The starting design is a 67-residue minibinder, two helices joined by a loop, with no reliably predicted position on its target, a putative S-adenosylmethionine-dependent methyltransferase from Acidobacteriota. All structures and outcomes here are computed, so experiments might show otherwise.

Target: MPAVDPLARAQALVTRTLTVEPAPRVIEAGCGARAHLAYPAGARVVGIDILRSQLLRNGEACRLAQGDVTALPVASASADLVVCWDVLEHLPAPERAIAEMARVLRPGGLAVVALPNILSLKGLVTRFTPWWFHVWVYRRVLGDRSVGTDGSDQFPTALRWVLRPSGLRHLATTHGLSVEALHLYEGPVPQHLRRRHRAADVALSIAGAVTRTLSAGHYDTTLSDMIVVLSRPAAGRA

Starting binder: MSEKEIKKILKFVFLDTIIMDILDNQIKETERNGGGLSDEEIQEIIDKVLKKFDKAYDKLLEDYKNS

Each variant is made from the best design so far, the parent. Residues are the binder's unless marked as the target's.

How do T17I and K52D alter the interaction with the target?

Result: The predicted interaction is enhanced, and both substitutions are kept. A defined pose appears, with first-helix I17 against target L121, K122 and V125. Second-helix D52 touches target L142 and pairs with target R145, which lysine would presumably repel. Either change could be responsible.

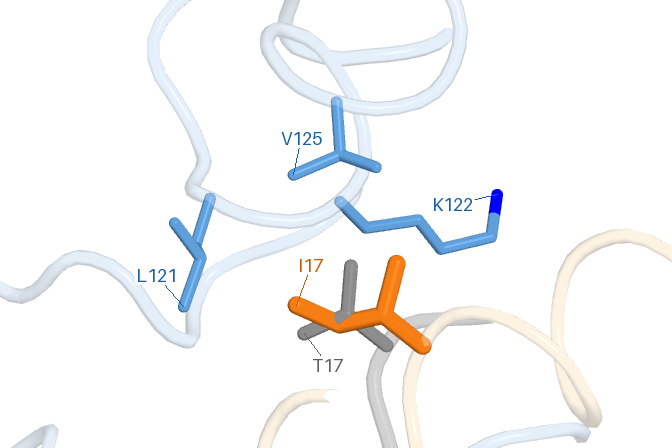
T17I, with the old side chain gray, the new one orange, and target L121, K122 and V125 blue. In every panel, a dashed line is a polar contact in that particular model; the text follows the consensus of the predictions, so the two can differ.

Can the D21E, L23M, D54L variant out-bind the parent?

Result: No, it is predicted to fall short, and its placement is uncertain. In the parent, D21 hydrogen-bonds to target H134, L23 rests on target V189, and D54 bonds with target R196 and H197. Leucine at 54 can form neither a salt bridge nor a side-chain hydrogen bond, which may contribute.

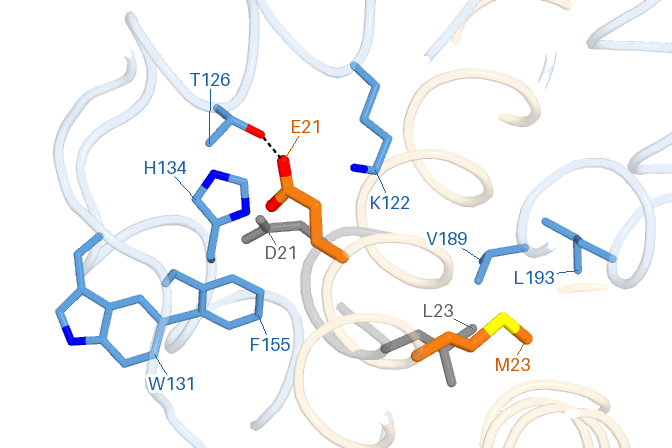
D21E and L23M, with target T126, W131, H134 and V189.

Would you say K28Q, G34Q and Y57E damage the interface?

Result: Yes, predicted binding suffers greatly, leaving no dependable pose. K28 only grazed target H90, while the backbone of loop residue G34 bonded to target R57. Y57 lay against target L193, H197 and A200, a largely nonpolar patch that probably suits glutamate poorly.

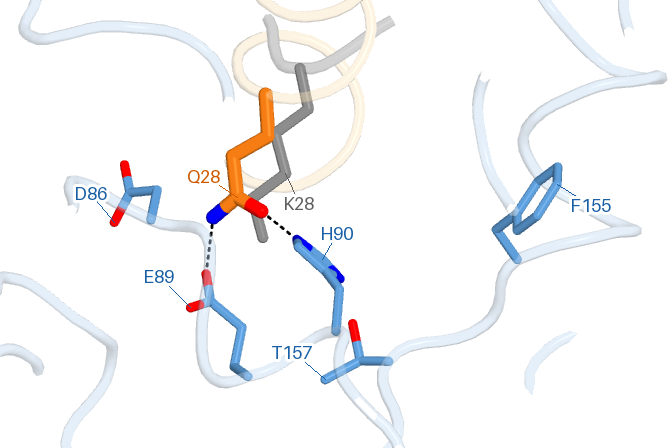
K28Q, with target D86, E89 and H90.

Is the L23H, G34A, I42V variant an upgrade or a downgrade?

Result: A large predicted upgrade, and the new parent. Where L23 touched target V189, H23 hydrogen-bonds to target Y138. A34 gives up the bond to target R57, and V42 rests on target R34, which I42 only brushed. The binder shifts, bringing L15, I19 and D21 onto target V137, Y138 and K122, while I9 and F12 lose contacts. No single substitution can claim the gain.

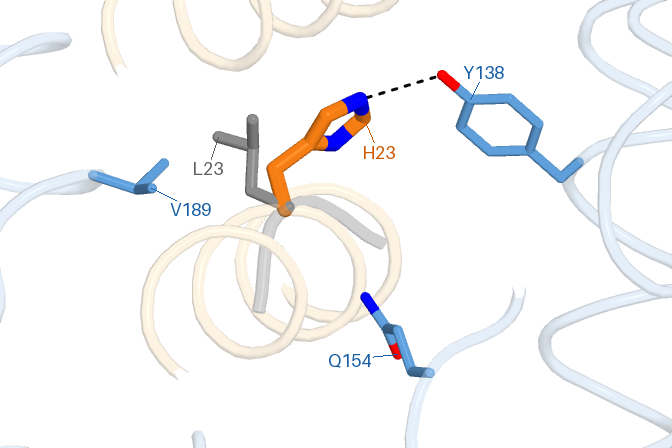
L23H, with target Y138, Q154 and V189.

What do I17V, E29W and R32M do to the interaction?

Result: The modelled interaction is greatly diminished, with no clear placement. Valine shortens a packing side chain, and tryptophan adds bulk beside target F155. R32 hydrogen-bonded to the backbone of target G30 and D86, a plausible anchor that methionine's side chain cannot supply.

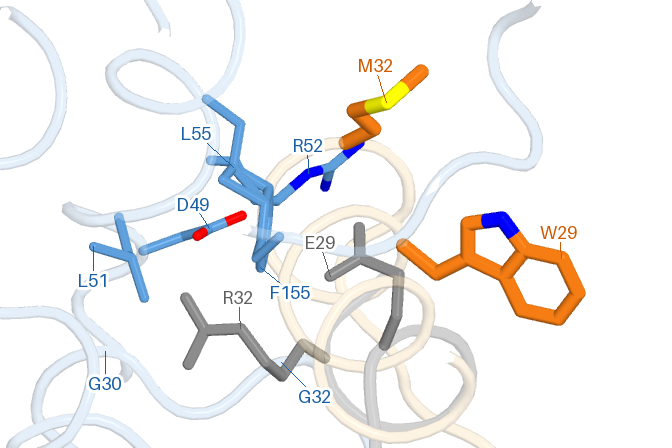
R32M and E29W laid onto the parent's pose, with target G30, L51 and F155.

Can a variant with D16N and K55V bind better than the parent?

Result: No, it falls far short in the prediction and finds no settled pose. D16 merely skimmed target L193 and K55 had no lasting partner, so the contacts do not explain the loss.

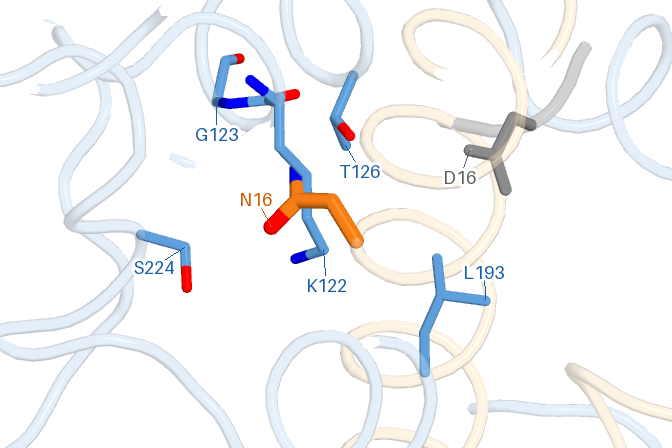
D16N laid onto the parent's pose, with target K122, T126 and L193.

Do D16N and K55V harm the interface when K48E joins them?

Result: Yes, binding is expected to suffer badly. Contacts at these three positions are unchanged, yet the binder shifts. I18 gains target V125, but H23 loses its hydrogen bond to target Y138, and K28 and E31 lose packing against target D86 and R34. The effect seems indirect.

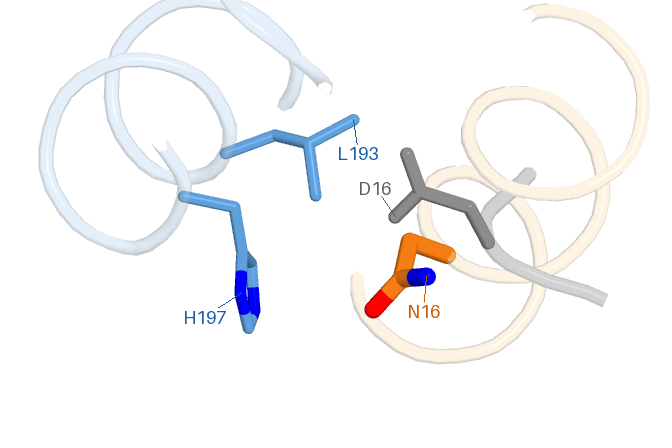
D16N, with target L193 and H197.

Are M20I, R32W and D54E together a step up or down?

Result: A long step down in predicted binding, with the pose unresolved. M20 covered target V189 and P190, and D54 engaged target H192 and R196; branching or lengthening these side chains may spoil the fit. Rigid tryptophan is also unlikely to reproduce R32's bonds to the target backbone.

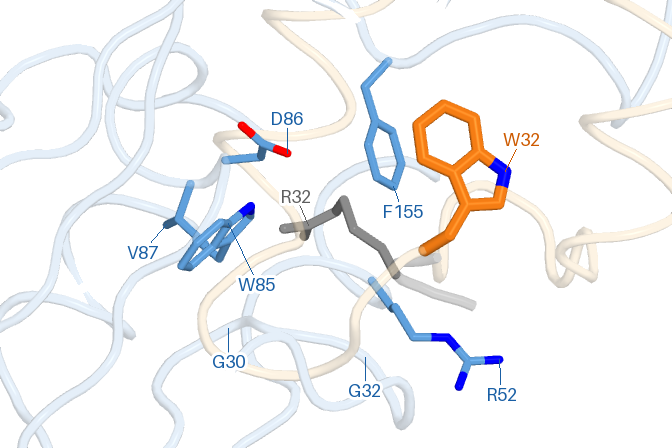
R32W laid onto the parent's pose, with target G30, W85 and D86.

How does the interaction respond to E31D, L50Y and L60Y?

Result: It is predicted to weaken sharply, and no trustworthy pose emerges. E31 paired with target R34, L50 nestled against target V189 and H192, and L60 hardly reached target L142. Crowding by the larger tyrosine at 50 is one possible cause.

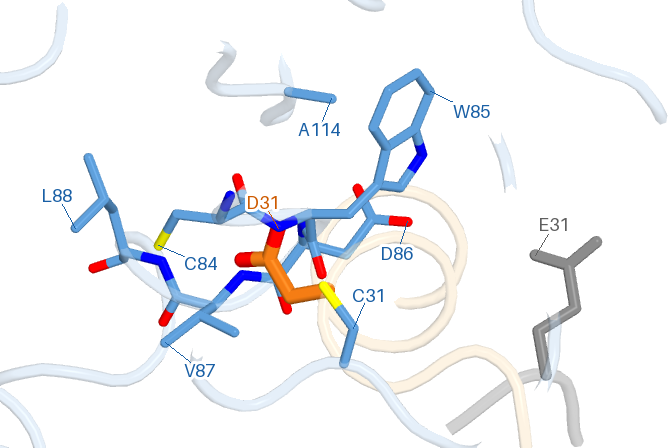
E31D laid onto the parent's pose, with target W85, D86 and V87.

Could I22N, N25Q and D54E beat the parent?

Result: No, computed binding falls far behind, without a definite placement. N25 had no regular contact, but I22 sat among target W131, H134 and Y138, rings that probably prefer a hydrophobic neighbor to asparagine. D54E may also disturb the pairing with target R196.

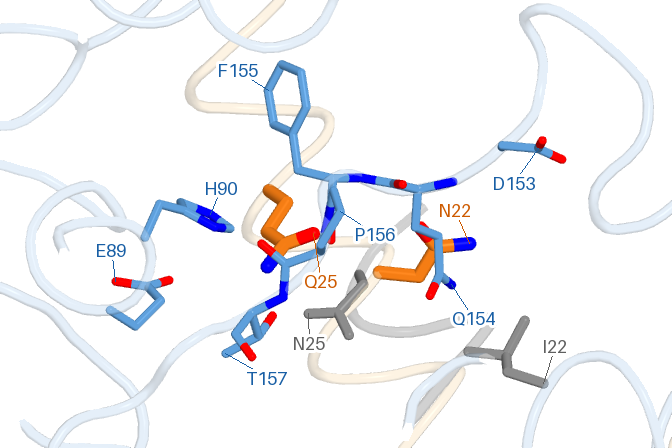
I22N and N25Q laid onto the parent's pose, with target D153, Q154 and F155.

Would you expect I17T, E31R and L37M to hurt the interface?

Result: No, predicted binding roughly holds, and the parent stays. T17 touches the same residues as I17, suggesting isoleucine is dispensable here. R31 forfeits the salt bridge to target R34, and V42 loses its packing there. Perhaps in compensation, M37 and A34 make backbone hydrogen bonds to that arginine, and N33 bonds to target Q54 and R57.

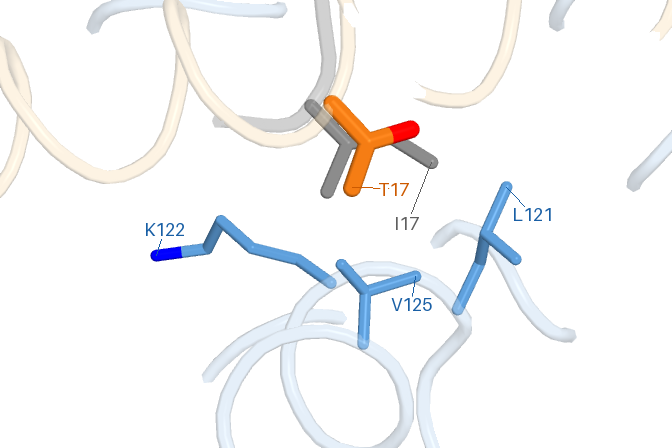
I17T, with target L121, K122 and V125.

Is combining D21H, Q43D and Y57H an upgrade or a downgrade?

Result: Neither; it is a predicted sideways move and is not kept. H21 stays against target K122 and T126 without aspartate's polar bonds, while D43 turns a hydrogen bond with target R34 into a salt bridge. H57 preserves the packing on target L193 and H197, so another ring apparently serves there.

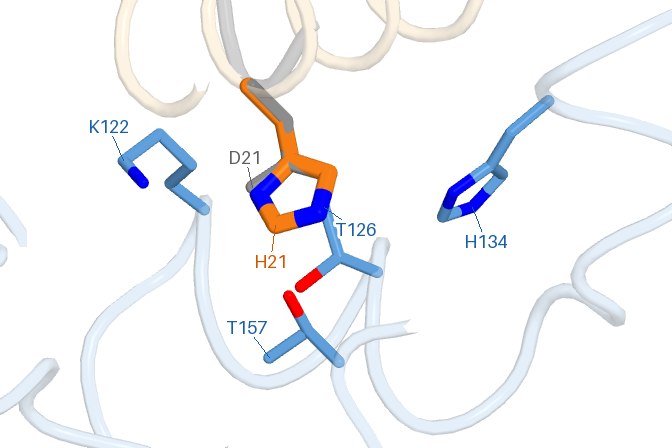
D21H, with target K122, T126 and H134.

How do I17L, I45K and K51E change the interaction?

Result: The computed interaction is enhanced, and this becomes the parent. L17 still meets target L121, K122 and V125, while positions 45 and 51 have no steady target partner before or after. Elsewhere, R32 gains a salt bridge to target D49 and N33 a hydrogen bond to target Q54, although L15 and I19 lose packing. The new bonds may explain the gain, but which substitution brings them is unclear.

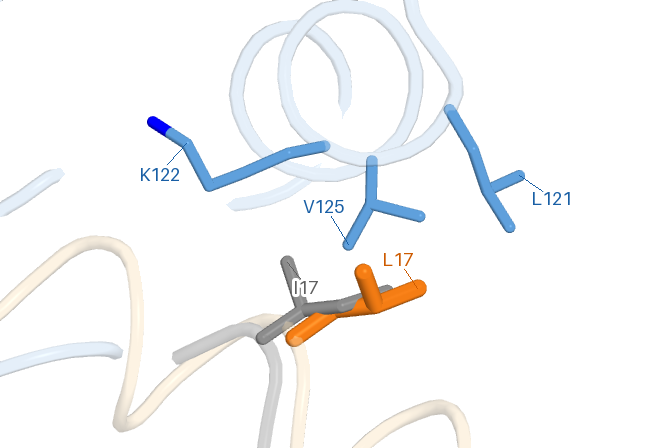
I17L, with target L121, K122 and V125.

Can the D39W, A56V variant out-bind this parent?

Result: No, it is predicted to fall far short, and its position becomes doubtful. Tryptophan cannot keep D39's salt bridge with target R34, and valine adds a branched, less helix-friendly side chain where A56 grazed target L142. Either could be costly.

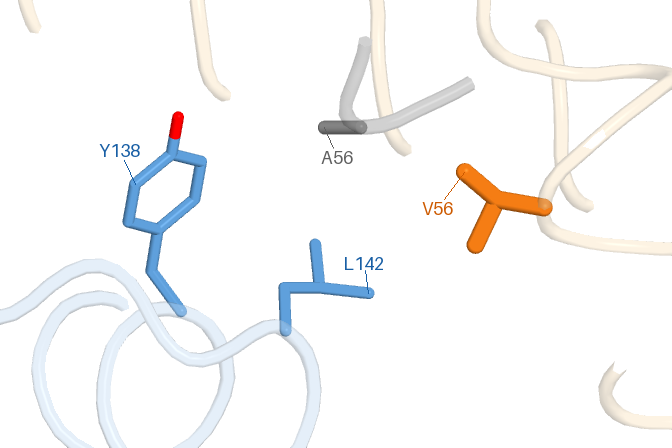
A56V laid onto the parent's pose, with target Y138 and L142.

Do F14H, Q26I and G36L damage the interface?

Result: Yes, modelled binding suffers severely. The binder shifts, and none of the new residues holds a target contact. Q26 and G36 only brushed the target, but F14 lay on target V125 and F133. Losing that hydrophobic contact may matter, as may replacing a flexible loop glycine.

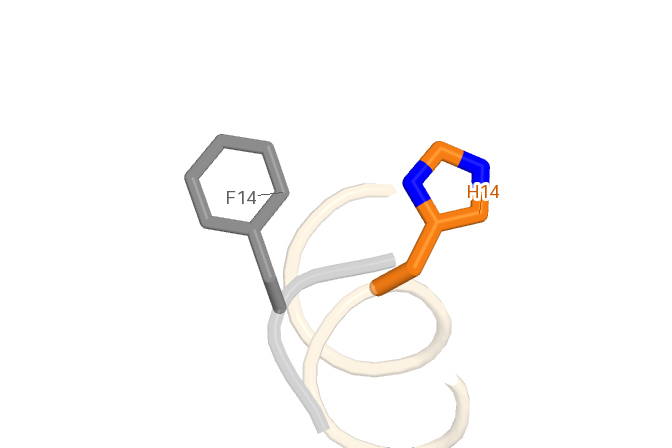
F14H, with the parent laid onto the new pose and no target residue near enough to draw.

Would K28S, R32M and F53L make an upgrade or a downgrade?

Result: A steep predicted downgrade, with a shifted pose. S28 loses lysine's salt bridges to target D86 and D225. M32 settles on target F155, abandoning arginine's bonds to target G30 and D49. L53 keeps target L193 but loses target V189. Removing two positive charges from an acidic region probably contributes.

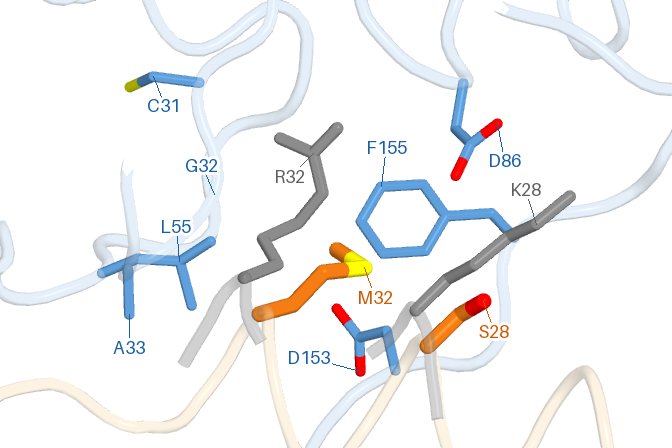
R32M and K28S, with target G32, D86 and F155.

The best design overall carries T17L (by way of isoleucine), L23H, G34A, I42V, I45K, K51E and K52D. It has a confidently modelled interface and is predicted to bind far better than the start.

Final binder: MSEKEIKKILKFVFLDLIIMDIHDNQIKETERNAGGLSDEEVQEKIDKVLEDFDKAYDKLLEDYKNS

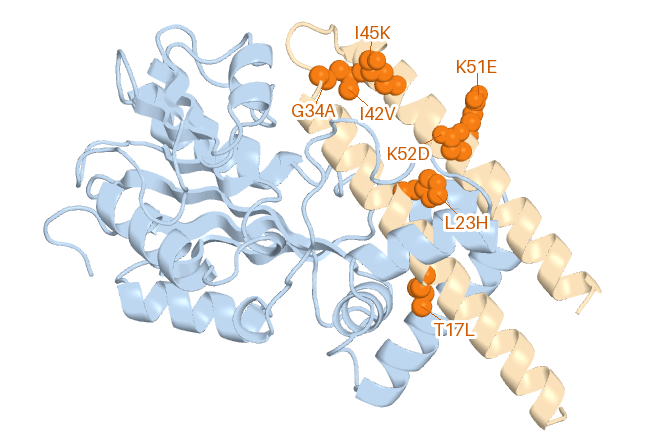
The final complex, target pale blue and binder pale orange, with side chains that differ from the start as orange spheres.

What, then, does this target want? The predictions favor hydrophobic F14, L17, I18 and I22 against the target surface from L121 to Y138, although position 17 also tolerates threonine. They favor M20, L50, F53 and a ring at 57 against the target stretch from V189 to H197. Around this packing they favor complementary charges: K28 and R32 facing target D86, D225 and D49, and aspartates at 24, 39 and 54 facing target K122, R34 and R196. The charges at 21 and 31 appear more negotiable.

The predictions disfavor replacing R32 or D54, putting polar residues at 14 or 22 or glutamate at 57, and combining D16N with K55V. Because every variant changes several positions, each of these preferences remains an inference.